Researcher: The target is an archaeal acyltransferase: MPGLGALVLRRLGAKMGQGAIASFVADPYMIEMGDGSMAGGGSIISGHIFDRGKLRVGKIKIGKNVVIGGNSVVFPDVEIGDNSVVGALSLVTSGTRIPPNQVWAGIPARPMMTIDGKPLREEKDKNSEAGGLS

The starting nanobody, numbered sequentially along its chain: EVQLVESGGGLVQPGGSLRLSCAASDYTSSIILTGWYRQAPGKGREFVAAIFRNGSTYYADSVKGRFTISRDNSKNTVYLQMNSLRAEDTAVYYCAALVLRSDLGIYWGQGTQVTVSS

Modelled complex:
């Protein structure tokens, strides 16, 4: 079955823009997806996560015309700017702020390029990149 | 709760091979992905490889072509075959699983030491 329709998600509290499509959404009341954005099949968007017995919660704000690739997971407390792309099979970990017009991918998701193909060469930041799942 | 138990670590010479195992307890049908992470002394944990429920795999650039992740569903076990080992692969290797039941959760193993030394 396809993921939940935007109408059902709105009835459960999500702020779904015109034409927005999502797959699995936990905590819809914590989720905003702007116009034209889509999350591919098998993706998970969740407003909460347990890690080693600790609960982390946070809103997820996804801008307009964002693509979240299939089988990717968006953790709580994430913002994704307009027109950005999260590649397939990627984890967008808590606290991540993706600027507009960028392609991010990986585990954890990292900047790869602008949407027009210009490479982004973010240096590894050992203070912010540890763990990969949190 | 999901429990993960790693095994297979040890001391090996450069160019050698090791196979790590990560055995999961119950709830493997709820696992979205299982991955391997490593932590060298004085450094943070870094991603090594992951296998998703659908069988798709993903590798860090530093290990592509040398490491292979695989899964045996009949044994609830994920493996990391490490070939062409280098000194910089020395670390404690942790198995981790991202699990979706009523809640999304992360579970970690205890870690297994891999030492590559001439």
């Amino acid at each position: 079955m396809p993921g939940l329709g935007a109408l059902v998600l709105r009835r459960l509290g999500a702020k779904m823009g015109q034409g927005a499509i999502a797959s699995f959404v936990a905590d819809p009341y914590m989720i905003e997806m702007g116009d034209g954005s889509m999350a591919g099949g098998g993706s998970i968007i969740s407003g909460h996560i347990f890690d080693r017995g600790k609960l982390r919660v946070g809103k997820i704000k996804i801008g307009k015309n964002v693509v979240i690739g299939g089988n990717s997971v968006v953790f709580p407390d994430v913002e994704i700017g307009d027109n950005s792309v999260v590649g397939a099979l990627s984890l967008v970990t808590s606290g991540t702020r993706i600027p507009p017009n960028q392609v991010w991918a990986g585990i954890p998701a990292r900047p790869m390029m602008t949407i027009d193909g210009k490479p982004l060469r973010e240096e590894k930041d050992k203070n912010s990149e540890a763990g990969g799942l949190s | 709760e999901v429990q993960l138990v790693e095994s297979g670590g040890g001391l090996v010479q450069p160019g050698g091979s090791l196979r790590l195992s990560c055995a999961a307890s119950d709830y493997t049908s709820s696992i979205i992905l299982t991955g391997w992470y490593r932590q060298a002394p004085g450094k943070g944990r870094e991603f090594v490889a992951a296998i998703f429920r659908n069988g798709s795999t993903y590798y860090a650039d530093s290990v592509k072509g040398r490491f292979t992740i695989s899964r045996d569903n009949s044994k609830n076990t994920v493996y990391l075959q490490m070939n062409s080992l280098r000194a910089e692969d020395t670390a404690v290797y942790y198995c981790a699983a991202l699990v979706l039941r009523s809640d999304l959760g992360i579970y970690w193993g205890q870690g297994t030491q891999v030492t590559v030394s001439s």

Modeller: However plausible they look, all the structures and binding effects here are computed rather than measured.

Researcher: What does Ala50Tyr do in the binder's CDR2?

Modeller: Ala50 only grazes the target's Ile107. The candidate comes out far behind in the prediction, with no reliable binding arrangement. There may be no room for a ring here.

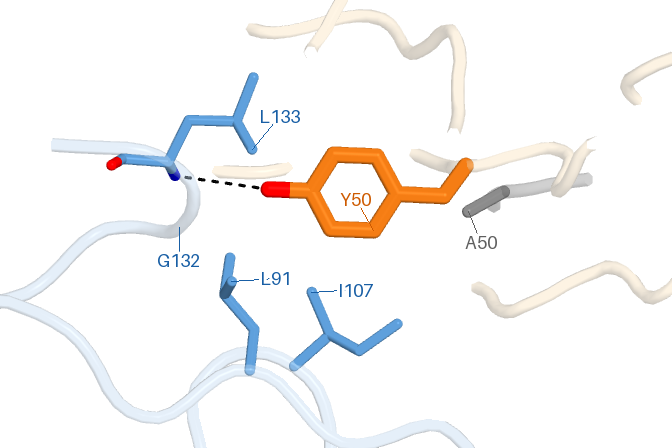
Ala50Tyr near target Leu91, Ile107, Gly132 and Leu133, with the old side chain gray, the new one orange and target residues blue. These views use one predicted model apiece and draw its polar contacts as dashes; the text goes by what most predictions agree on, which may be fewer bonds.

Researcher: And Gly105Ala, in CDR3?

Modeller: Gly105 brushes the target's Ile49 and Phe50. Predicted binding is improved, and this becomes the incumbent. Alanine touches the same residues just as lightly, so contacts don't explain the gain. Perhaps it steadies the loop, since its backbone is less flexible than glycine's.

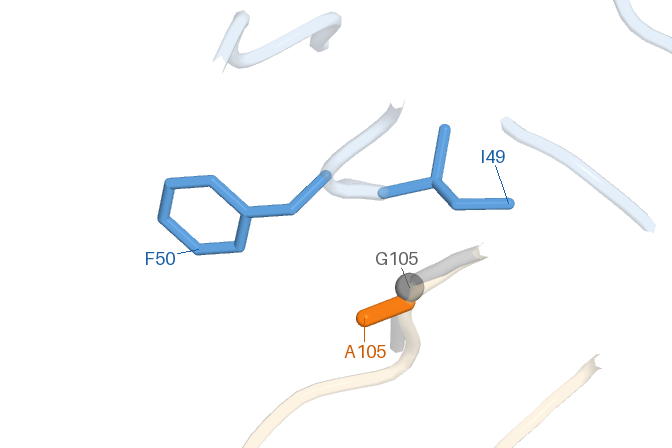
Gly105Ala with target Ile49 and Phe50.

Researcher: What about its neighbor, with Leu104Phe?

Modeller: Leu104 nestles against the target's Ser46, Ile49 and Phe75, and its backbone hydrogen-bonds to that of Phe50. The candidate is a poorer predicted binder. Phenylalanine keeps all this and also reaches Ile44 and Val73, but the binder's Asp103 stops resting against target His48. The extra bulk probably disturbs the loop's fit.

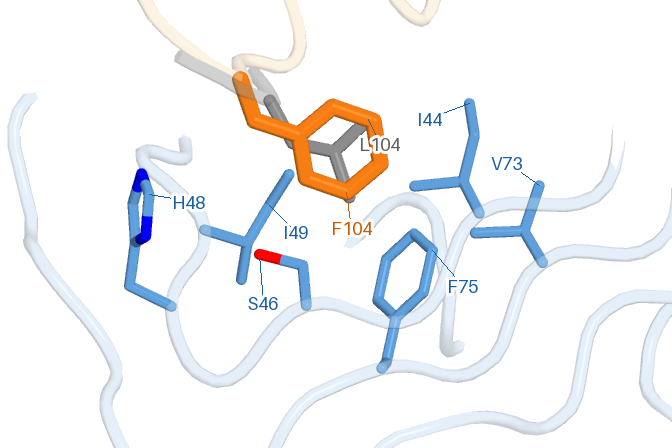
Leu104Phe with target Ile44, Ser46, His48, Ile49, Val73 and Phe75.

Researcher: How does Ile106His fare, further along CDR3?

Modeller: Ile106 lies against the target's Ile49 and Asp51, with another backbone hydrogen bond to Phe50. This one comes out behind in the prediction. Histidine adds a backbone bond to target Arg52 but gives up Ile49, and the binder's Phe52 leaves target Leu91. The new bond apparently cannot repay the lost hydrophobic contact.

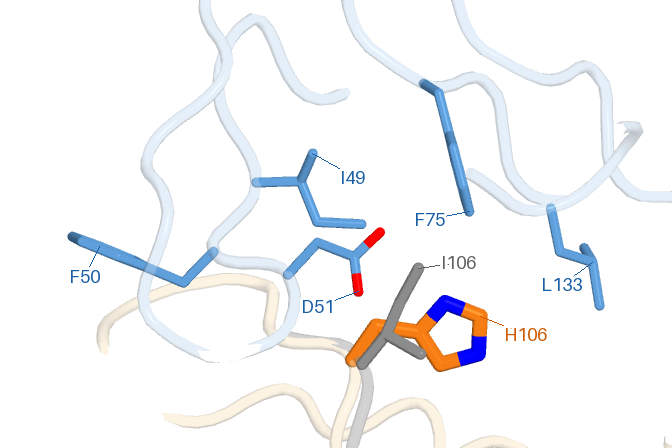
Ile106His with target Ile49, Phe50, Asp51, Phe75 and Leu133.

Researcher: What happens with Phe52Tyr in CDR2?

Modeller: The binder's Phe52 sits against the target's Leu89, Leu91 and Ile107. Predicted binding is reduced. Tyrosine hydrogen-bonds to the backbone of Leu89 and keeps Leu89 and Ile107 alongside, but not Leu91. Stripping water from a hydroxyl in such greasy surroundings may cost more than the bond returns.

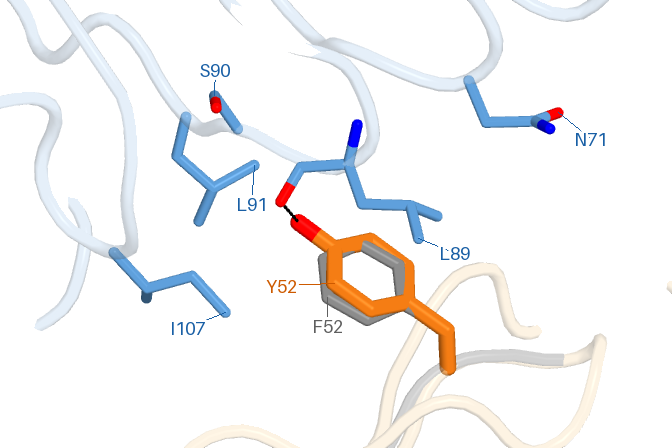
Phe52Tyr with target Asn71, Leu89, Ser90, Leu91 and Ile107.

Researcher: And Tyr58Gly, also in CDR2?

Modeller: Tyr58 covers the target's Gly106 and Ile107. The result is a much poorer predicted binder. Glycine makes no lasting contact, and the binder's Leu33 and Phe52 both lose target Leu91. Removing the side chain seems to loosen this whole side of the interface.

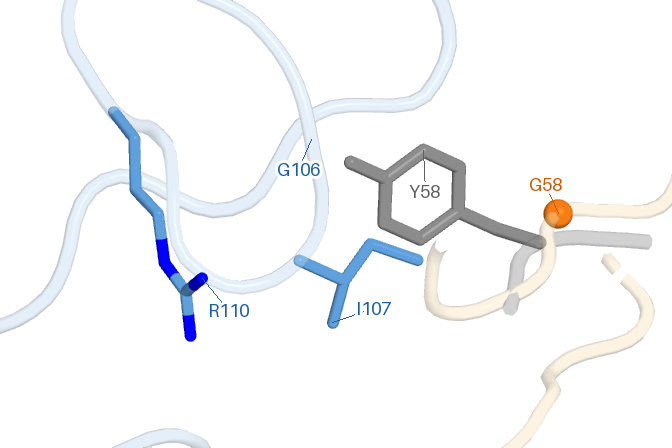
Tyr58Gly with target Gly106, Ile107 and Arg110.

Researcher: What does Leu104Ala do?

Modeller: It shortens the leucine lodged among the target's Ser46, Ile49 and Phe75. Predicted binding is sharply reduced, and the nanobody has no dependable placement. Leucine likely serves as an anchor, filling a space that a methyl group cannot.

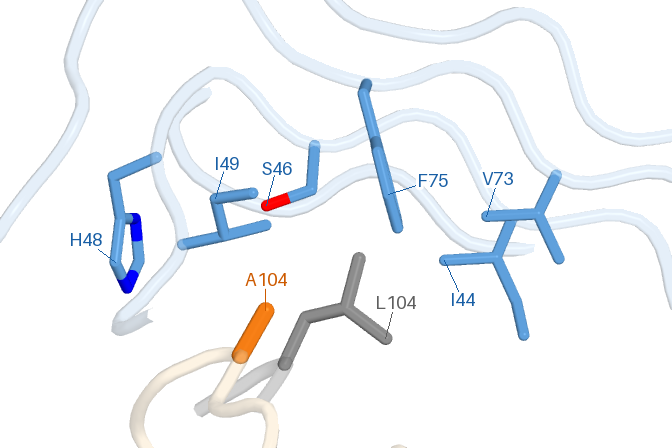
Leu104Ala with target Ile44, Ser46, His48, Ile49, Val73 and Phe75.

Researcher: How about Leu98Phe, near the start of CDR3?

Modeller: Leu98 touches the target's Val73 and Phe75. In the prediction, the candidate comes out far behind. The ring keeps Phe75 but trades Val73 for Leu91, which the binder's Leu33 and Phe52 no longer reach. It may be crowding its neighbors.

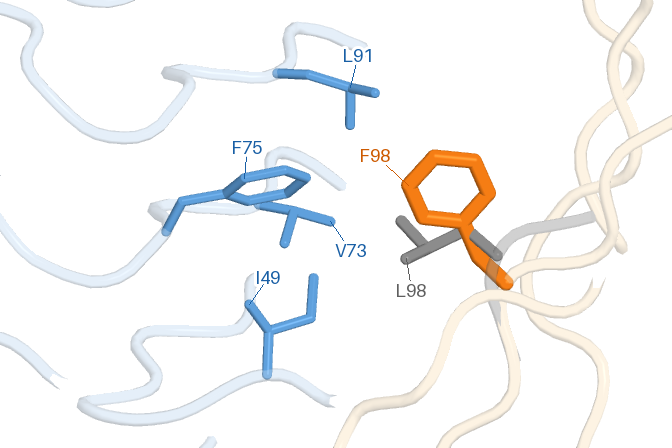
Leu98Phe with target Ile49, Val73, Phe75 and Leu91.

Researcher: And Ile106Asn?

Modeller: That replaces the isoleucine beside the target's Ile49 and Asp51, and predicted binding is greatly reduced. Asparagine retains Asp51 and the backbone bond to Phe50 but loses Ile49, while the binder's Phe52 loses target Leu91. As with histidine, a polar side chain seems a poor partner for Ile49.

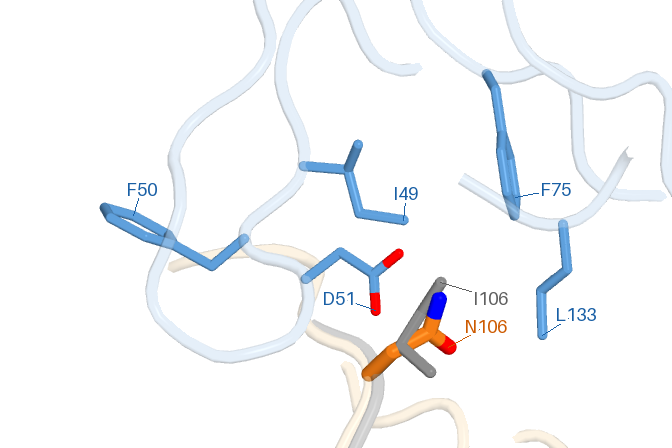
Ile106Asn with target Ile49, Phe50, Asp51, Phe75 and Leu133.

Researcher: What does the isomer swap Leu104Ile do?

Modeller: Leucine meets the target's Ser46, Ile49 and Phe75, and replacing it gives a far poorer predicted binder. Isoleucine touches His48 instead of Phe75. The binder's Leu33 and Phe52 also lose target Leu91, and its Leu100 loses Ile44. Branching closer to the backbone probably spoils the fit, even with the same size and greasiness.

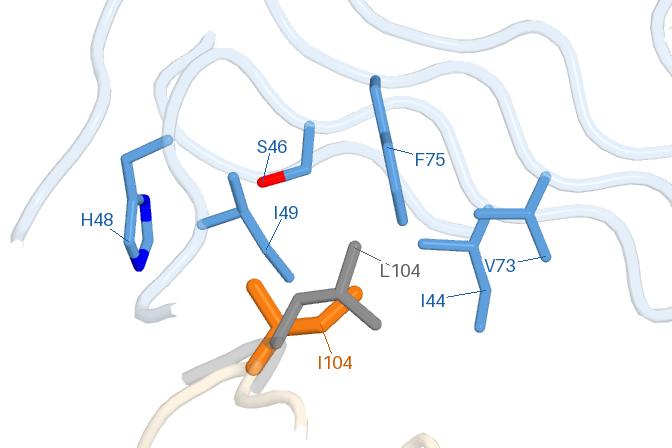
Leu104Ile with target Ile44, Ser46, His48, Ile49, Val73 and Phe75.

Researcher: What about Ile106Phe?

Modeller: Again the starting point is isoleucine against the target's Ile49 and Asp51. This candidate comes out ahead in the prediction and becomes the incumbent, carrying Ala105 with it. Phenylalanine keeps those contacts and the backbone bond to Phe50, and adds target Phe75, probably extending the hydrophobic cluster. The binder's Phe52 loses target Leu91 here too, so that contact appears dispensable.

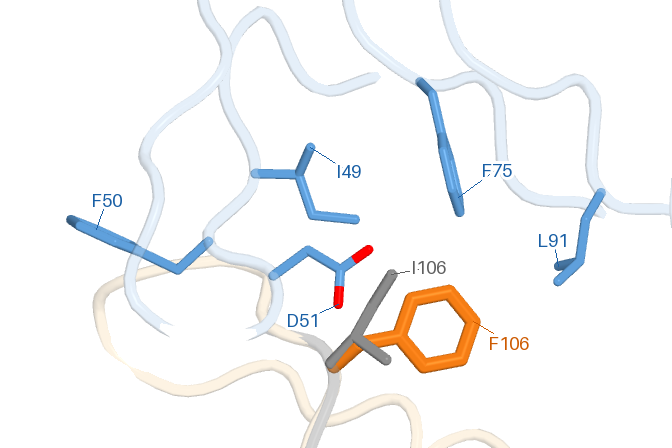
Ile106Phe with target Ile49, Phe50, Asp51, Phe75 and Leu91.

Researcher: And Tyr58Gln?

Modeller: The tyrosine lies over the target's Gly106 and Ile107. The candidate is a better predicted binder, so Gln58 joins Ala105 and Phe106 in the incumbent. Glutamine gives up Gly106 but keeps Ile107, leans on Leu89 and hydrogen-bonds to its backbone. It likely offers both length for packing and a well-placed polar tip, which glycine lacks.

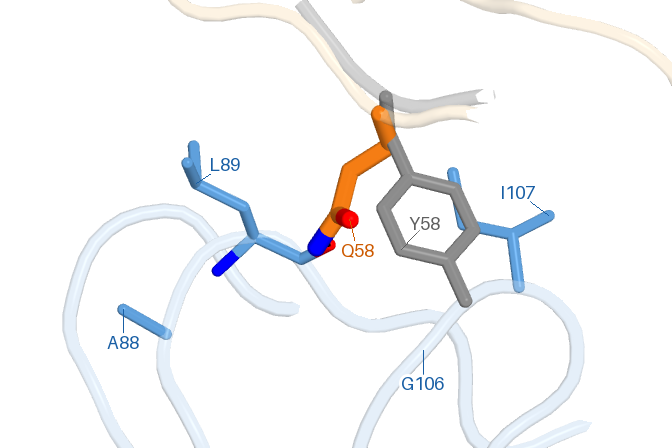
Tyr58Gln with target Ala88, Leu89, Gly106 and Ile107.

Researcher: How does Leu100Ile fare in CDR3?

Modeller: Leu100 rests on the target's Phe24 and Ile44. Predicted binding is essentially unchanged, and the incumbent keeps leucine. Isoleucine touches the same residues. The binder's Ile32 and Leu104 gain target Val73, and its Leu98 gains Leu91, without evident benefit. This site seems less particular about branching than position 104.

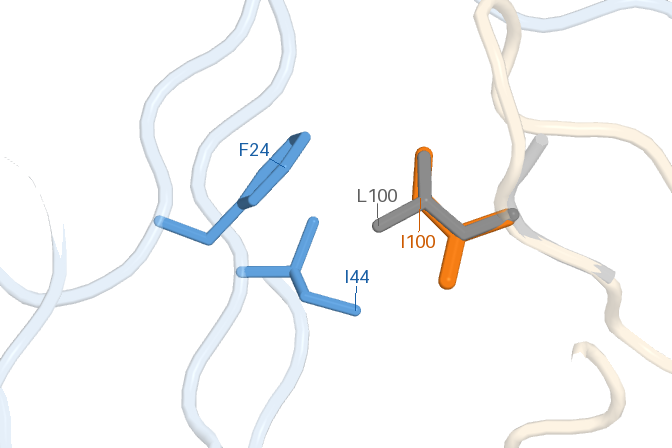
Leu100Ile with target Phe24 and Ile44.

Researcher: What does Ala50Tyr do on the present incumbent?

Modeller: The binder's Ala50 still just skims target Ile107. Once more the candidate is far behind in the prediction, with no trustworthy placement. The intervening edits apparently open no room for tyrosine.

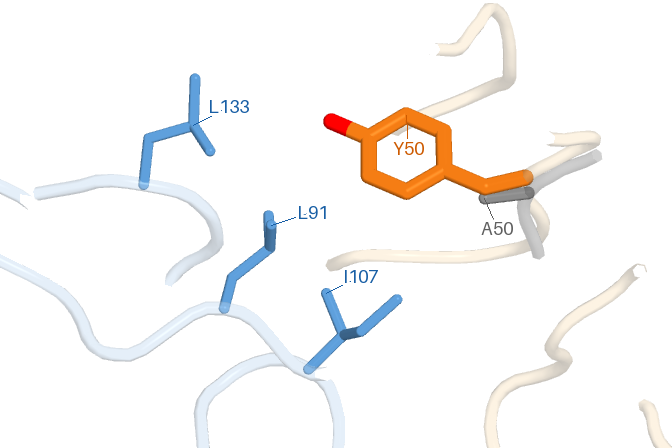
Ala50Tyr with target Leu91, Ile107 and Leu133.

Researcher: And Leu104Ser?

Modeller: This removes the leucine from among the target's Ser46, Ile49 and Phe75. Predicted binding is heavily reduced. Serine keeps the backbone bond to Phe50 and adds hydrogen bonds with Ser46 and His48, but the hydrophobic packing disappears. The binder's Leu33, Asp103 and Phe106 also lose packing against target Leu91, His48 and Ile49, respectively. Hydrogen bonds seem no substitute for filling this space.

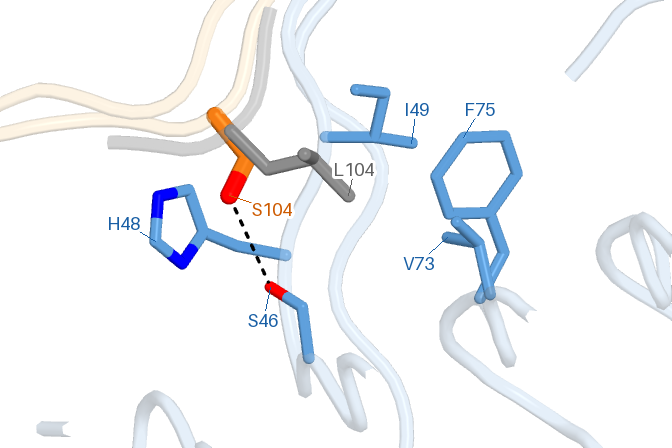
Leu104Ser with target Ser46, His48, Ile49, Val73 and Phe75.

Researcher: What about Leu104Trp?

Modeller: The same leucine, beside target Ser46, Ile49 and Phe75, gives way to the largest side chain. That makes a much poorer predicted binder. Tryptophan reaches Ile44 but misses Phe75. The binder's Phe52 regains target Leu91, yet its Leu100 loses Ile44 and its Phe106 loses Ile49, suggesting that the bulky rings displace their neighbors.

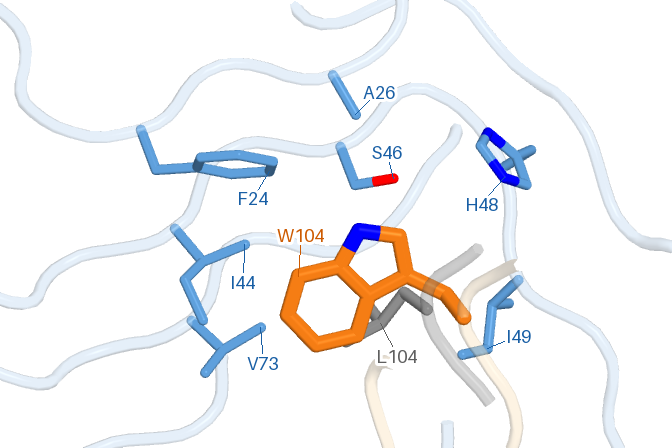
Leu104Trp with target Phe24, Ala26, Ile44, Ser46, His48, Ile49 and Val73.

Researcher: How does Leu98Tyr do?

Modeller: Leu98 sits against the target's Val73 and Phe75. The candidate comes out a long way behind in the prediction. Tyrosine keeps both and adds Ile49, but the binder's Arg45, Leu100 and Asp103 lose packing against target Leu133, Ile44 and His48, respectively. As with phenylalanine, a ring here seems to unsettle the surrounding interface.

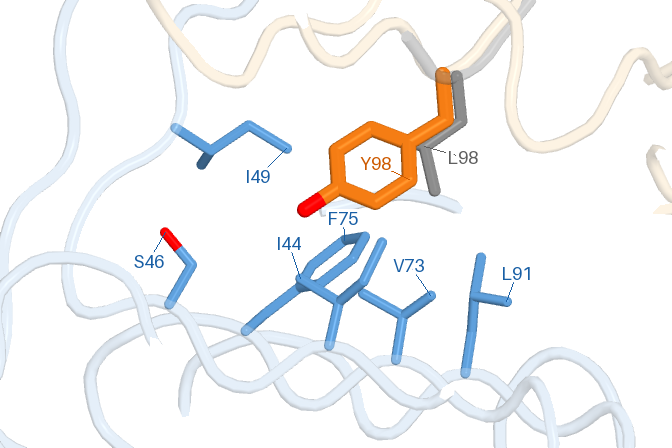
Leu98Tyr with target Ile44, Ser46, Ile49, Val73, Phe75 and Leu91.

Researcher: And Phe52Tyr, now that Gln58 and Phe106 are present?

Modeller: The binder's Phe52 now touches the target's Leu89 and Ile107. Predicted binding is greatly reduced. Tyrosine keeps both and again bonds to the Leu89 backbone, while the binder's Leu98 and Leu104 gain target Leu91 and Val73, respectively. These contacts don't explain the drop. Burying the hydroxyl may again be costly, and it could also compete with Gln58 for that backbone.

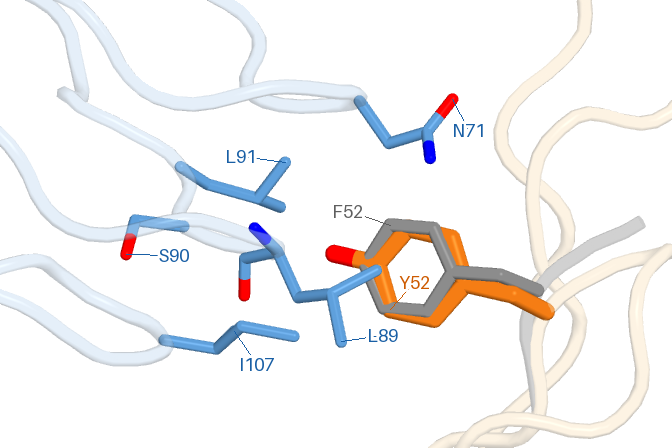
Phe52Tyr with target Asn71, Leu89, Ser90, Leu91 and Ile107.

Researcher: Which design is best overall?

Modeller: The one carrying Tyr58Gln + Gly105Ala + Ile106Phe, a far better predicted binder than the start, with a confidently modelled interface: EVQLVESGGGLVQPGGSLRLSCAASDYTSSIILTGWYRQAPGKGREFVAAIFRNGSTQYADSVKGRFTISRDNSKNTVYLQMNSLRAEDTAVYYCAALVLRSDLAFYWGQGTQVTVSS

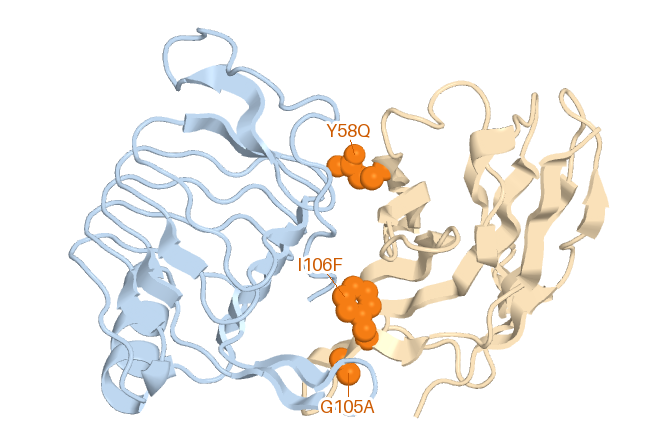
The whole final complex, with the target pale blue, the binder pale orange and side chains that differ from the start as orange spheres.

Researcher: What does this target want from a binder?

Modeller: The predictions favor a CDR3 that pairs its backbone with target Phe50, through binder positions 104 and 106, and fits hydrophobic side chains around target Ile49, Val73 and Phe75. They prefer leucine at 104 to every replacement tried, leucine over a ring at 98, alanine over glycine at 105, and phenylalanine at 106. Position 100 accepts leucine or isoleucine against target Phe24 and Ile44.

Around the target's Leu89 and Ile107, they favor phenylalanine at binder position 52 and glutamine at 58, bonded to the Leu89 backbone. They disfavor tyrosine at 50 or 52, glycine at 58, and polar side chains at 104 or 106. An added contact or hydrogen bond is no guarantee of better predicted binding, especially when it disturbs the packing already there.